Side-chain requirements of an antibody Fv modeled against Rpo11

The starting design was an antibody Fv that sat across strand residues and an adjoining loop of the DNA-directed RNA polymerase subunit Rpo11 from Candidatus Micrarchaeum sp. All structures were modeled, and the binding effects estimated from them have not been tested by experiment. Numbering runs sequentially along each chain.

Target sequence: MELNFKKDESKELMIEFDTGDLTLPDLIADRLNKNGDVSFAGVYKEHPEIGKPMLVIKTEKKKAREVLQKALEDIEGECEEMKDKLDKLQKRSK

Starting design: VH: EVQLQQSGPELVKPGASVKMSCKASGYTFTDYYIHWNKQSHGKSLEWIGYIDTYDGSKGYNHKFKGKATLTVDKSSSTAYMDVRTLTSEDSAVYYCGREEDGALDYWGQGTTLTVSS VL: DVLMTQTPLSLPVSLGDQASISCRSSQTVDLSSWANTLEWYLQKPGQSPKLLIYKASNRFSGVPDRFSGSGSGTDFTLKISRVEAEDLGVYYCFQNYFGIATFGGGTKLEIK

Predicted complex (target, then binder):
């Protein structure tokens, strides 16, 4: 997966994903929108069918990179929780 | 001919939800974003959000996060907006608009929402 | 966030006059970008808005040539060379920035 930082400013990021798959950028945007400091998080393409997704992030007070990093850490933590629950189920099963 | 036909007027009580529609015809629905806009009586236009009609991804004005929900049904070429937890502040005319290259080139006729106790 | 400031708020005219409406953006409109655009709309009484000008200076299909748009950077102007009765209503400027849309506050064009 290749990322192209089209804009990288203190309160604004624009990240182009080199794939047409919106699953990951949409997941990140959904998580970001739960953060009260995020004034906008959305995925936008030049053309709905064929454009590369651009993740656009704007923040009020905190650095956009920090807010993005926190969102990624939260997603990672949720994945780790699920892995832990699966491990516990396997230990119970015989 | 490009047309956006919106659902009829709604009279609802505070605390309810409403789902309004915007049916597209005369073009390939999935080639264009749909935007939604609010206009309270005698006031200026206010942007709510956009939706990608191809895959359902969306972006909201911060003011409307948690208040409005945008969806599409590709098979019927229809965009929807659900507005929840209605108050008198939600009384307005709501417009859908088709985006081409950044411009909203065609607009629906508007749906009037009246929230009254 | 982008703020679009329109002046004047109300513009009384006589039919046949030239009218000029100003729009100022708090953020530069980079018209060379595919996703950073400035538009003008007219909302006639009791109607939905209609597109007049896209990308600052291009007339939409069917818009009379008495409408012209100009400007760059943060300052934009809509001119009507000879106002007709059908031109009355509220004019909005609008910026689209990668899907993020912002309307100006509107300018009401009305008869003296």
């Amino acid at each position: 997966m290749e990322l192209n930082f089209k804009k990288d400013e203190s309160k604004e990021l624009m990240i182009e994903f080199d794939t047409g798959d919106l699953t990951l950028p949409d997941l990140i945007a959904d998580r970001l929108n739960k953060n009260g400091d995020v004034s906008f998080a959305g995925v936008y393409k030049e053309h709905p069918e064929i454009g590369k997704p651009m993740l656009v992030i704007k923040t009020e007070k905190k650095k956009a990179r920090e807010v993005l990093q926190k969102a990624l850490e939260d997603i990672e933590g949720e994945c780790e929780e699920m892995k832990d629950k699966l491990d516990k189920l396997q230990k119970r099963s015989k | 001919e490009v047309q956006l036909q919106q659902s009829g007027p709604e009279l609802v009580k505070p605390g309810a939800s409403v789902k309004m529609s915007c049916k597209a015809s005369g073009y390939t629905f999935t080639d264009y974003y749909i935007h939604w806009n609010k206009q309270s009586h005698g006031k200026s236009l206010e942007w709510i959000g956009y939706i990608d009609t191809y895959d359902g991804s969306k972006g909201y004005n911060h003011k409307f996060k948690g208040k409005a929900t945008l969806t599409v049904d590709k098979s019927s070429s229809t965009a929807y907006m659900d507005v929840r937890t209605l108050t008198s502040e939600d009384s307005a005319v709501y417009y859908c608009g088709r985006e081409e290259d950044g411009a909203l080139d065609y607009w629906g006729q508007g749906t009037t929402l009246t929230v009254s106790s | 966030d982008v703020l679009m400031t329109q002046t004047p708020l109300s513009l009384p005219v006589s039919l046949g006059d030239q009218a000029s409406i100003s729009c100022r953006s708090s953020q530069t409109v980079d018209l060379s970008s595919w996703a950073n655009t400035l538009e003008w709309y007219l909302q006639k009484p009791g109607q939905s808005p209609k597109l007049l000008i896209y990308k600052a200076s291009n007339r939409f299909s069917g818009v009379p040539d008495r409408f012209s748009g100009s400007g760059s950077g943060t300052d934009f102007t809509l001119k009507i060379s000879r106002v007709e009765a059908e031109d009355l209503g509220v004019y909005y400027c609008f910026q689209n920035y990668f899907g993020i849309a912002t309307f100006g506050g509107g300018t009401k064009l009305e008869i003296k």

Heavy-chain Y33 and Y50 lay against target Y44 and hydrogen-bonded to the target backbone, while CDR-H2 met the loop around target P48. Light-chain W34 covered target Y44, K45 and E46, and CDR-L3 reached the strands bearing K7, E12, M14 and F40. Each new design was compared with the best so far, called the reference.

Heavy-chain Y54E/G59T gave much lower predicted affinity. Y54 had rested on target P48 and E49, G59 had grazed target F40, and the variant could not be placed reliably. Glutamate may have been repelled by E49, or threonine may have crowded F40, but the pair did not separate these possibilities.

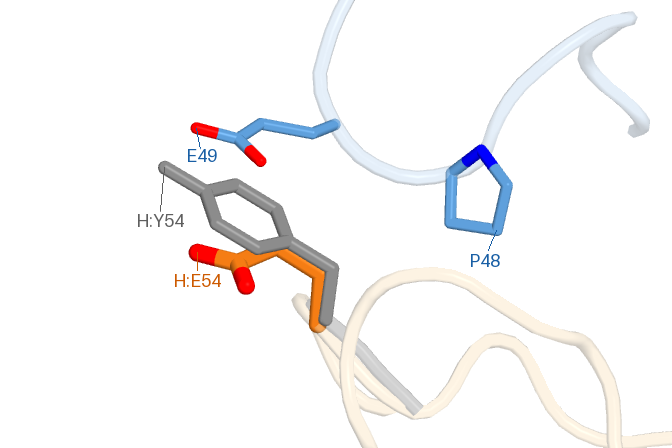
Heavy-chain Y54E laid onto the reference pose near target P48 and E49, with the old side chain gray, the new one orange and target residues blue. These views use one predicted model apiece and draw its polar contacts as dashes; the text counts only contacts that most of the models share.

The predicted effect of light-chain F98E was strongly negative. The CDR-L3 phenylalanine had packed against target M14, and no dependable pose emerged without it. A carboxylate was probably a poor substitute for a ring beside a nonpolar methionine.

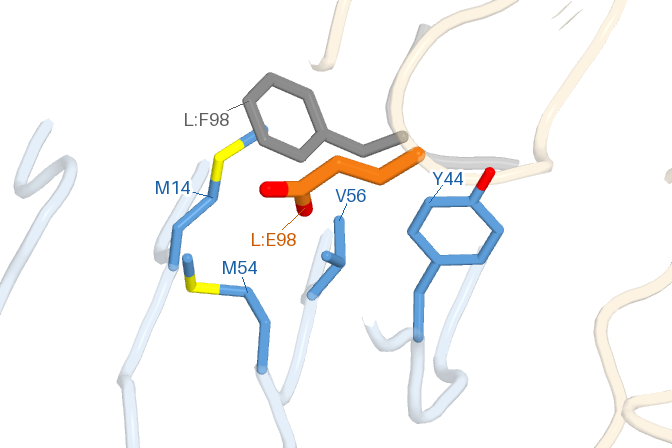
Light-chain F98E on the reference pose, with target M14, Y44, M54 and V56.

With heavy-chain S57V, predicted affinity was far lower. This CDR-H2 serine had only brushed target L22, D26 and V43, and the variant's placement was uncertain. Such light contact did not explain the loss, although a branched, nonpolar group may have fitted badly beside D26.

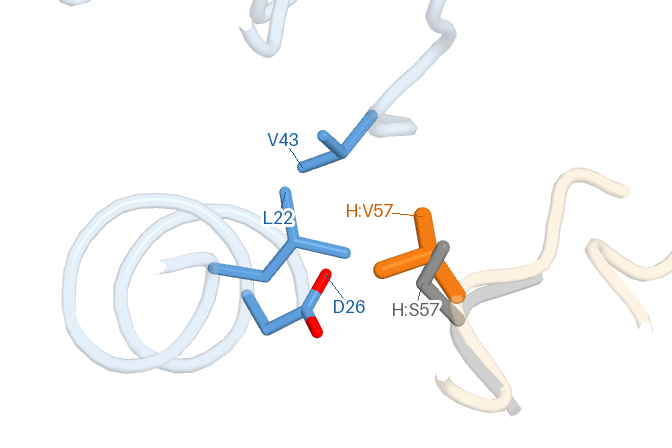
Heavy-chain S57V overlaid on the reference pose near target L22, D26 and V43.

Heavy-chain Y33L had a large negative predicted effect. In CDR-H1, the tyrosine had packed on target Y44 and P48 and hydrogen-bonded to the K45 backbone. Leucine offers neither a flat ring nor a hydroxyl, which may be why no convincing complex was modeled.

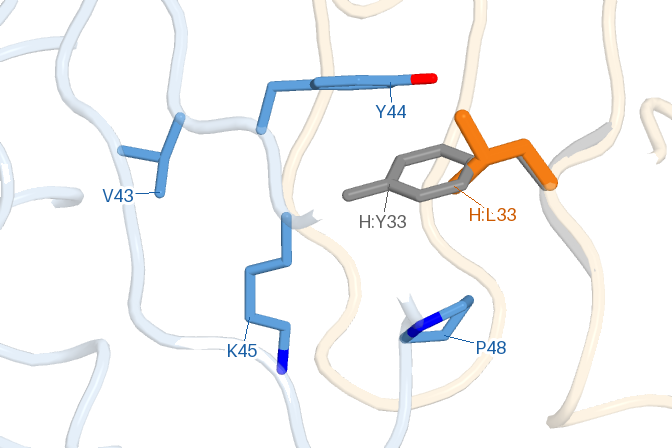
Heavy-chain Y33L on the reference pose, with target V43, Y44, K45 and P48.

Predicted affinity was also much lower for heavy-chain Y50L/E99S, which lacked a well-defined pose. Y50 in CDR-H2 had lain against target F40 and Y44 and bonded to the V43 backbone, while E99 in CDR-H3 had packed on and hydrogen-bonded to Y44. Both mutations shortened partners of the same target ring, and either could have been responsible.

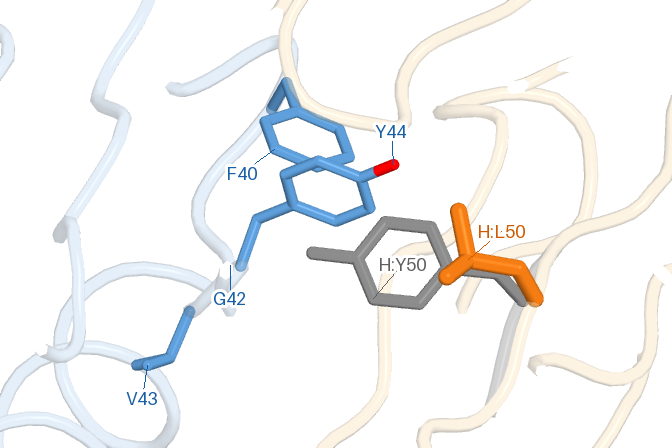
Heavy-chain Y50L laid onto the reference pose beside target F40, G42, V43 and Y44.

For light-chain Y97M, the predicted effect was negative. The CDR-L3 tyrosine had hydrogen-bonded to target K7 and E12 and packed on E12 and M14. The variant's pose was doubtful, perhaps because methionine could not reproduce a hydroxyl that both donates and accepts hydrogen bonds.

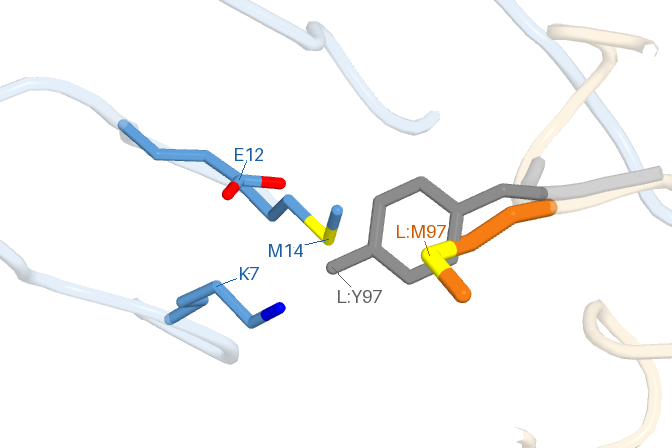
Light-chain Y97M with target K7, E12 and M14.

Light-chain F98I/G99I left predicted affinity far lower, with no trustworthy pose. F98 had contacted target M14, and G99 had just reached target Y44. The loss of the ring, added bulk at the glycine or a stiffer CDR-L3 could each have contributed.

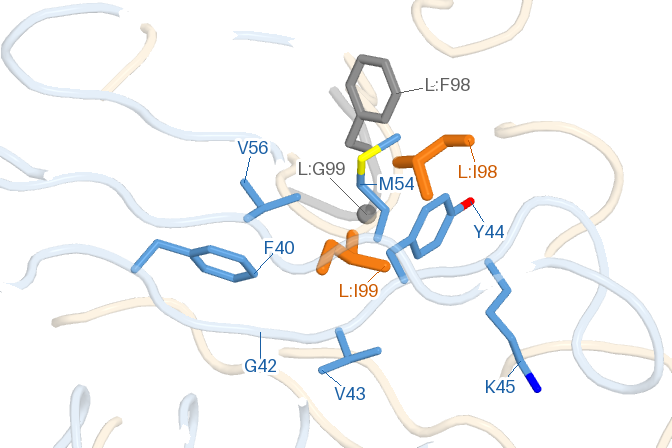
Light-chain F98I/G99I on the reference pose, with target F40, G42, V43, Y44, K45, M54 and V56.

Heavy-chain Y50M produced a strongly negative predicted effect and an unresolved placement. With heavy-chain E99 intact, this design showed that replacing Y50 alone was costly. A flexible nonpolar chain apparently could not stand in for the ring against target F40 and Y44 and the hydrogen bond to V43.

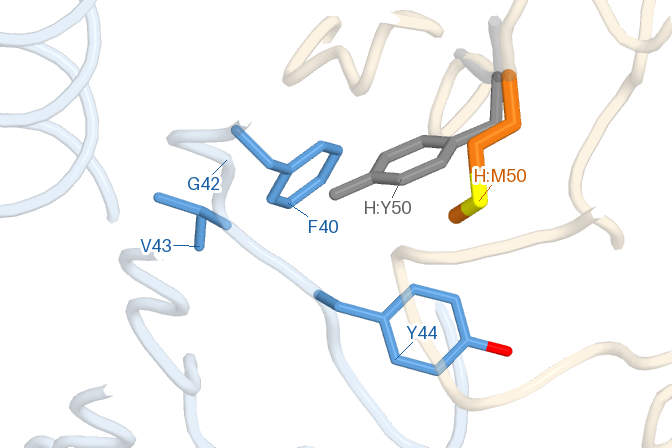
Heavy-chain Y50M overlaid on the reference pose near target F40, G42, V43 and Y44.

Predicted affinity was much lower after light-chain I100Q. The CDR-L3 isoleucine had rested on target F40, whereas the glutamine design found no reliable position. A polar amide presumably made a poorer cover for that phenyl ring.

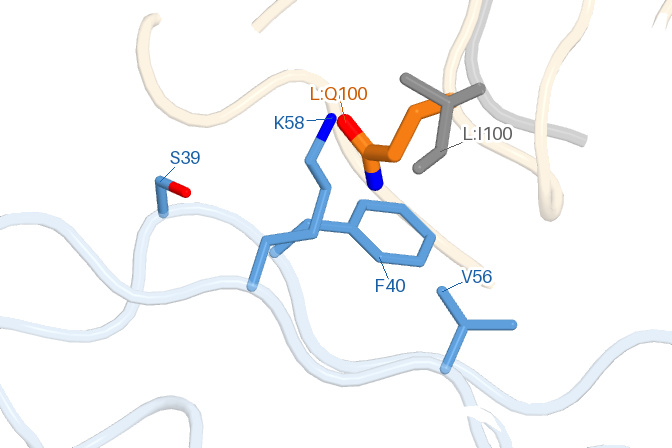
Light-chain I100Q on the reference pose, with target S39, F40, V56 and K58.

The predicted effect of light-chain F98L was large and negative, and its pose was uncertain. Leucine kept the position nonpolar beside target M14, so hydrophobicity alone seemed insufficient. Together with the glutamate and isoleucine designs, this suggested a need for an aromatic ring's shape or reach.

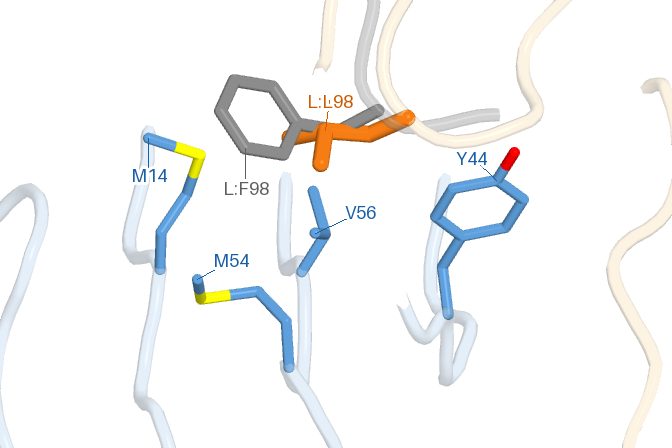
Light-chain F98L with target M14, Y44, M54 and V56.

Heavy-chain G59L resulted in far lower predicted affinity. The CDR-H2 glycine had scarcely contacted target F40, and the leucine design could not be positioned with confidence. As with the earlier pair containing threonine, there may have been no room for a larger residue.

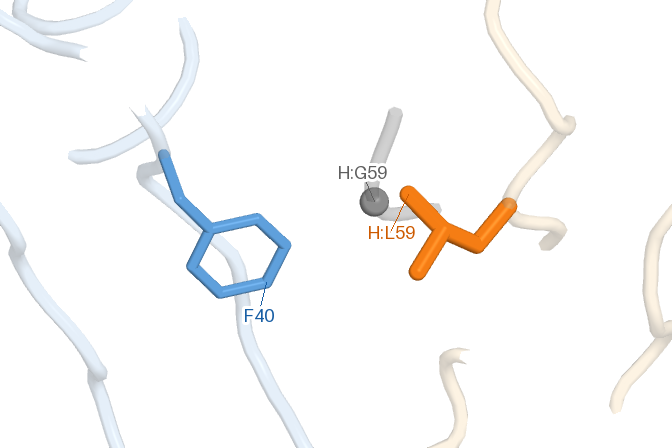
Heavy-chain G59L beside target F40.

Light-chain Y97K gave lower predicted affinity and no dependable pose. Lysine might have paired with target E12, but it also brought a positive charge toward target K7. Like methionine, it lacked the ring and hydroxyl that seemed to suit this mixed site next to M14.

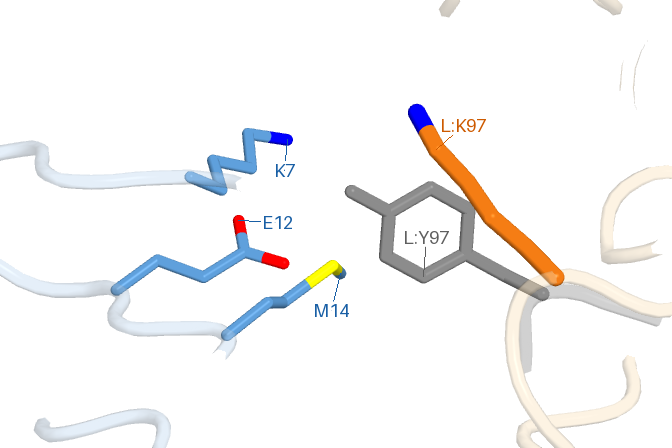
Light-chain Y97K with target K7, E12 and M14.

With heavy-chain D31V, predicted affinity was higher, and this design became the reference. The CDR-H1 aspartate had packed on target H47 but sat near the like charge of E49. Valine only skimmed target P48 and E49, so the gain probably came from relieving repulsion more than from new packing.

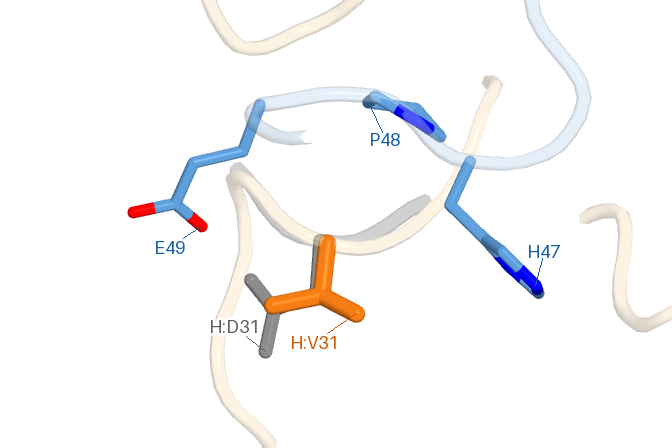
Heavy-chain D31V with target H47, P48 and E49.

Against this reference, heavy-chain Y54D had a strongly negative predicted effect. The tyrosine had been lying on target E49, and the variant had no convincing pose. As in the glutamate design, a ring gave way to an acid beside an acid, plausibly sacrificing packing while adding repulsion.

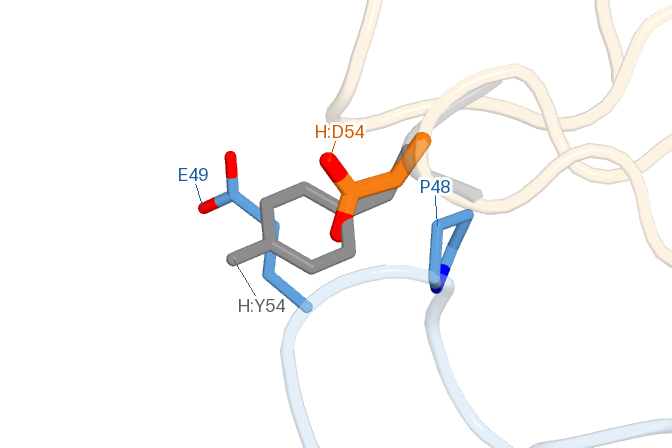
Heavy-chain Y54D with target P48 and E49.

Heavy-chain D55S combined with light-chain F98Y gave much higher predicted affinity, and both were carried into the new reference. In CDR-H2, D55 had packed on target L22 and formed a salt bridge with K45, whereas serine lost the bridge and only grazed L22. Light-chain Y98 kept the contact with target M14 and extended it to M54. Broader aromatic packing may have helped, as may removing a charge beside L22, but neither mutation was tried alone.

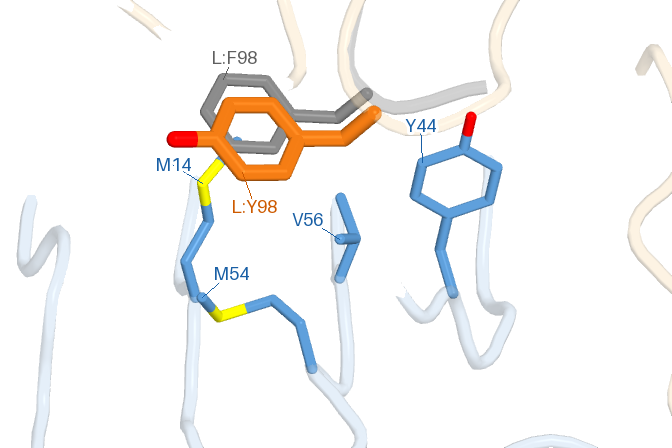
Light-chain F98Y with target M14, Y44, M54 and V56.

The predicted effect of heavy-chain D52N was positive, and the mutation was kept. In the reference, this CDR-H2 aspartate packed on target P48 but no longer showed its initial salt bridge to K45. Asparagine retained the packing and added a hydrogen bond to the P48 backbone, which its amide can donate and a carboxylate cannot. That bond may have helped offset the loss of one between heavy-chain T30 and target E49.

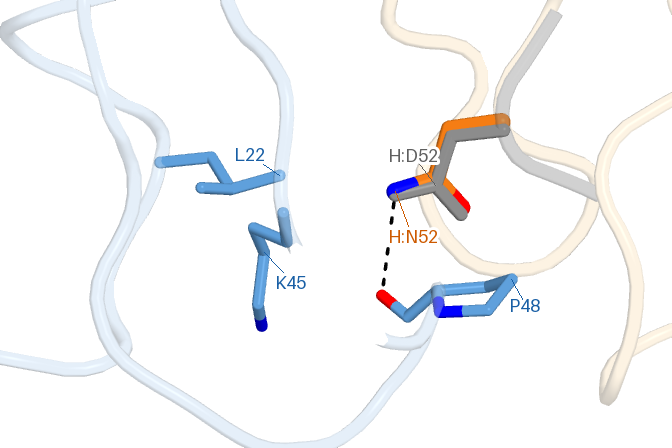
Heavy-chain D52N with target L22, K45 and P48.

The best design overall thus carried heavy-chain D31V/D52N/D55S and light-chain F98Y. Its interface was modeled with confidence, and its predicted affinity was much higher than at the start.

Final design: VH: EVQLQQSGPELVKPGASVKMSCKASGYTFTVYYIHWNKQSHGKSLEWIGYINTYSGSKGYNHKFKGKATLTVDKSSSTAYMDVRTLTSEDSAVYYCGREEDGALDYWGQGTTLTVSS VL: DVLMTQTPLSLPVSLGDQASISCRSSQTVDLSSWANTLEWYLQKPGQSPKLLIYKASNRFSGVPDRFSGSGSGTDFTLKISRVEAEDLGVYYCFQNYYGIATFGGGTKLEIK

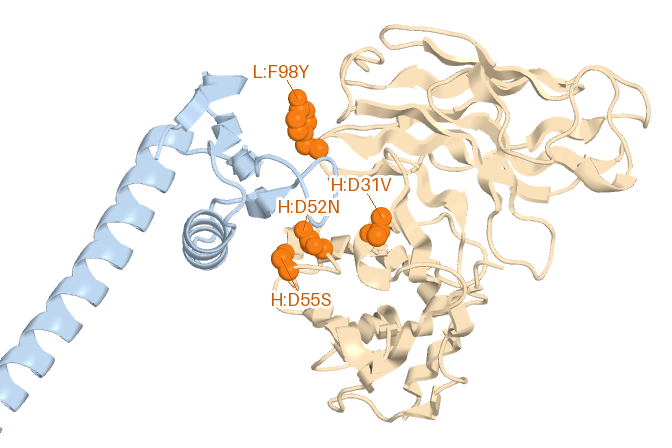
The final complex, with the target pale blue, the binder pale orange and side chains that differ from the start shown as orange spheres.

The predictions favored an interface carried by aromatic residues. Tyrosine was preferred at heavy-chain 33 and 50, flanking target Y44 and bonding to the nearby backbone, at heavy-chain 54 over target P48 and E49, and at light-chain 97 beside target K7 and E12. Light-chain 98 appeared to need a ring, and in the final design its tyrosine covered target M14, M54 and V56. Light-chain W34 and heavy-chain E99 also stayed on target Y44, although neither was mutated alone.

Around this core, the models favored nonpolar isoleucine at light-chain 100 and glycine at heavy-chain 59, both near target F40, and serine at heavy-chain 57, which ended up hydrogen-bonded to target D26. Neutral residues were favored toward the target loop, with valine at heavy-chain 31, a hydrogen-bond donor at 52 and, less certainly, serine at 55. The predictions argued against acids near target E49, added bulk at heavy-chain 57 and 59, and nonaromatic replacements for the contacting rings.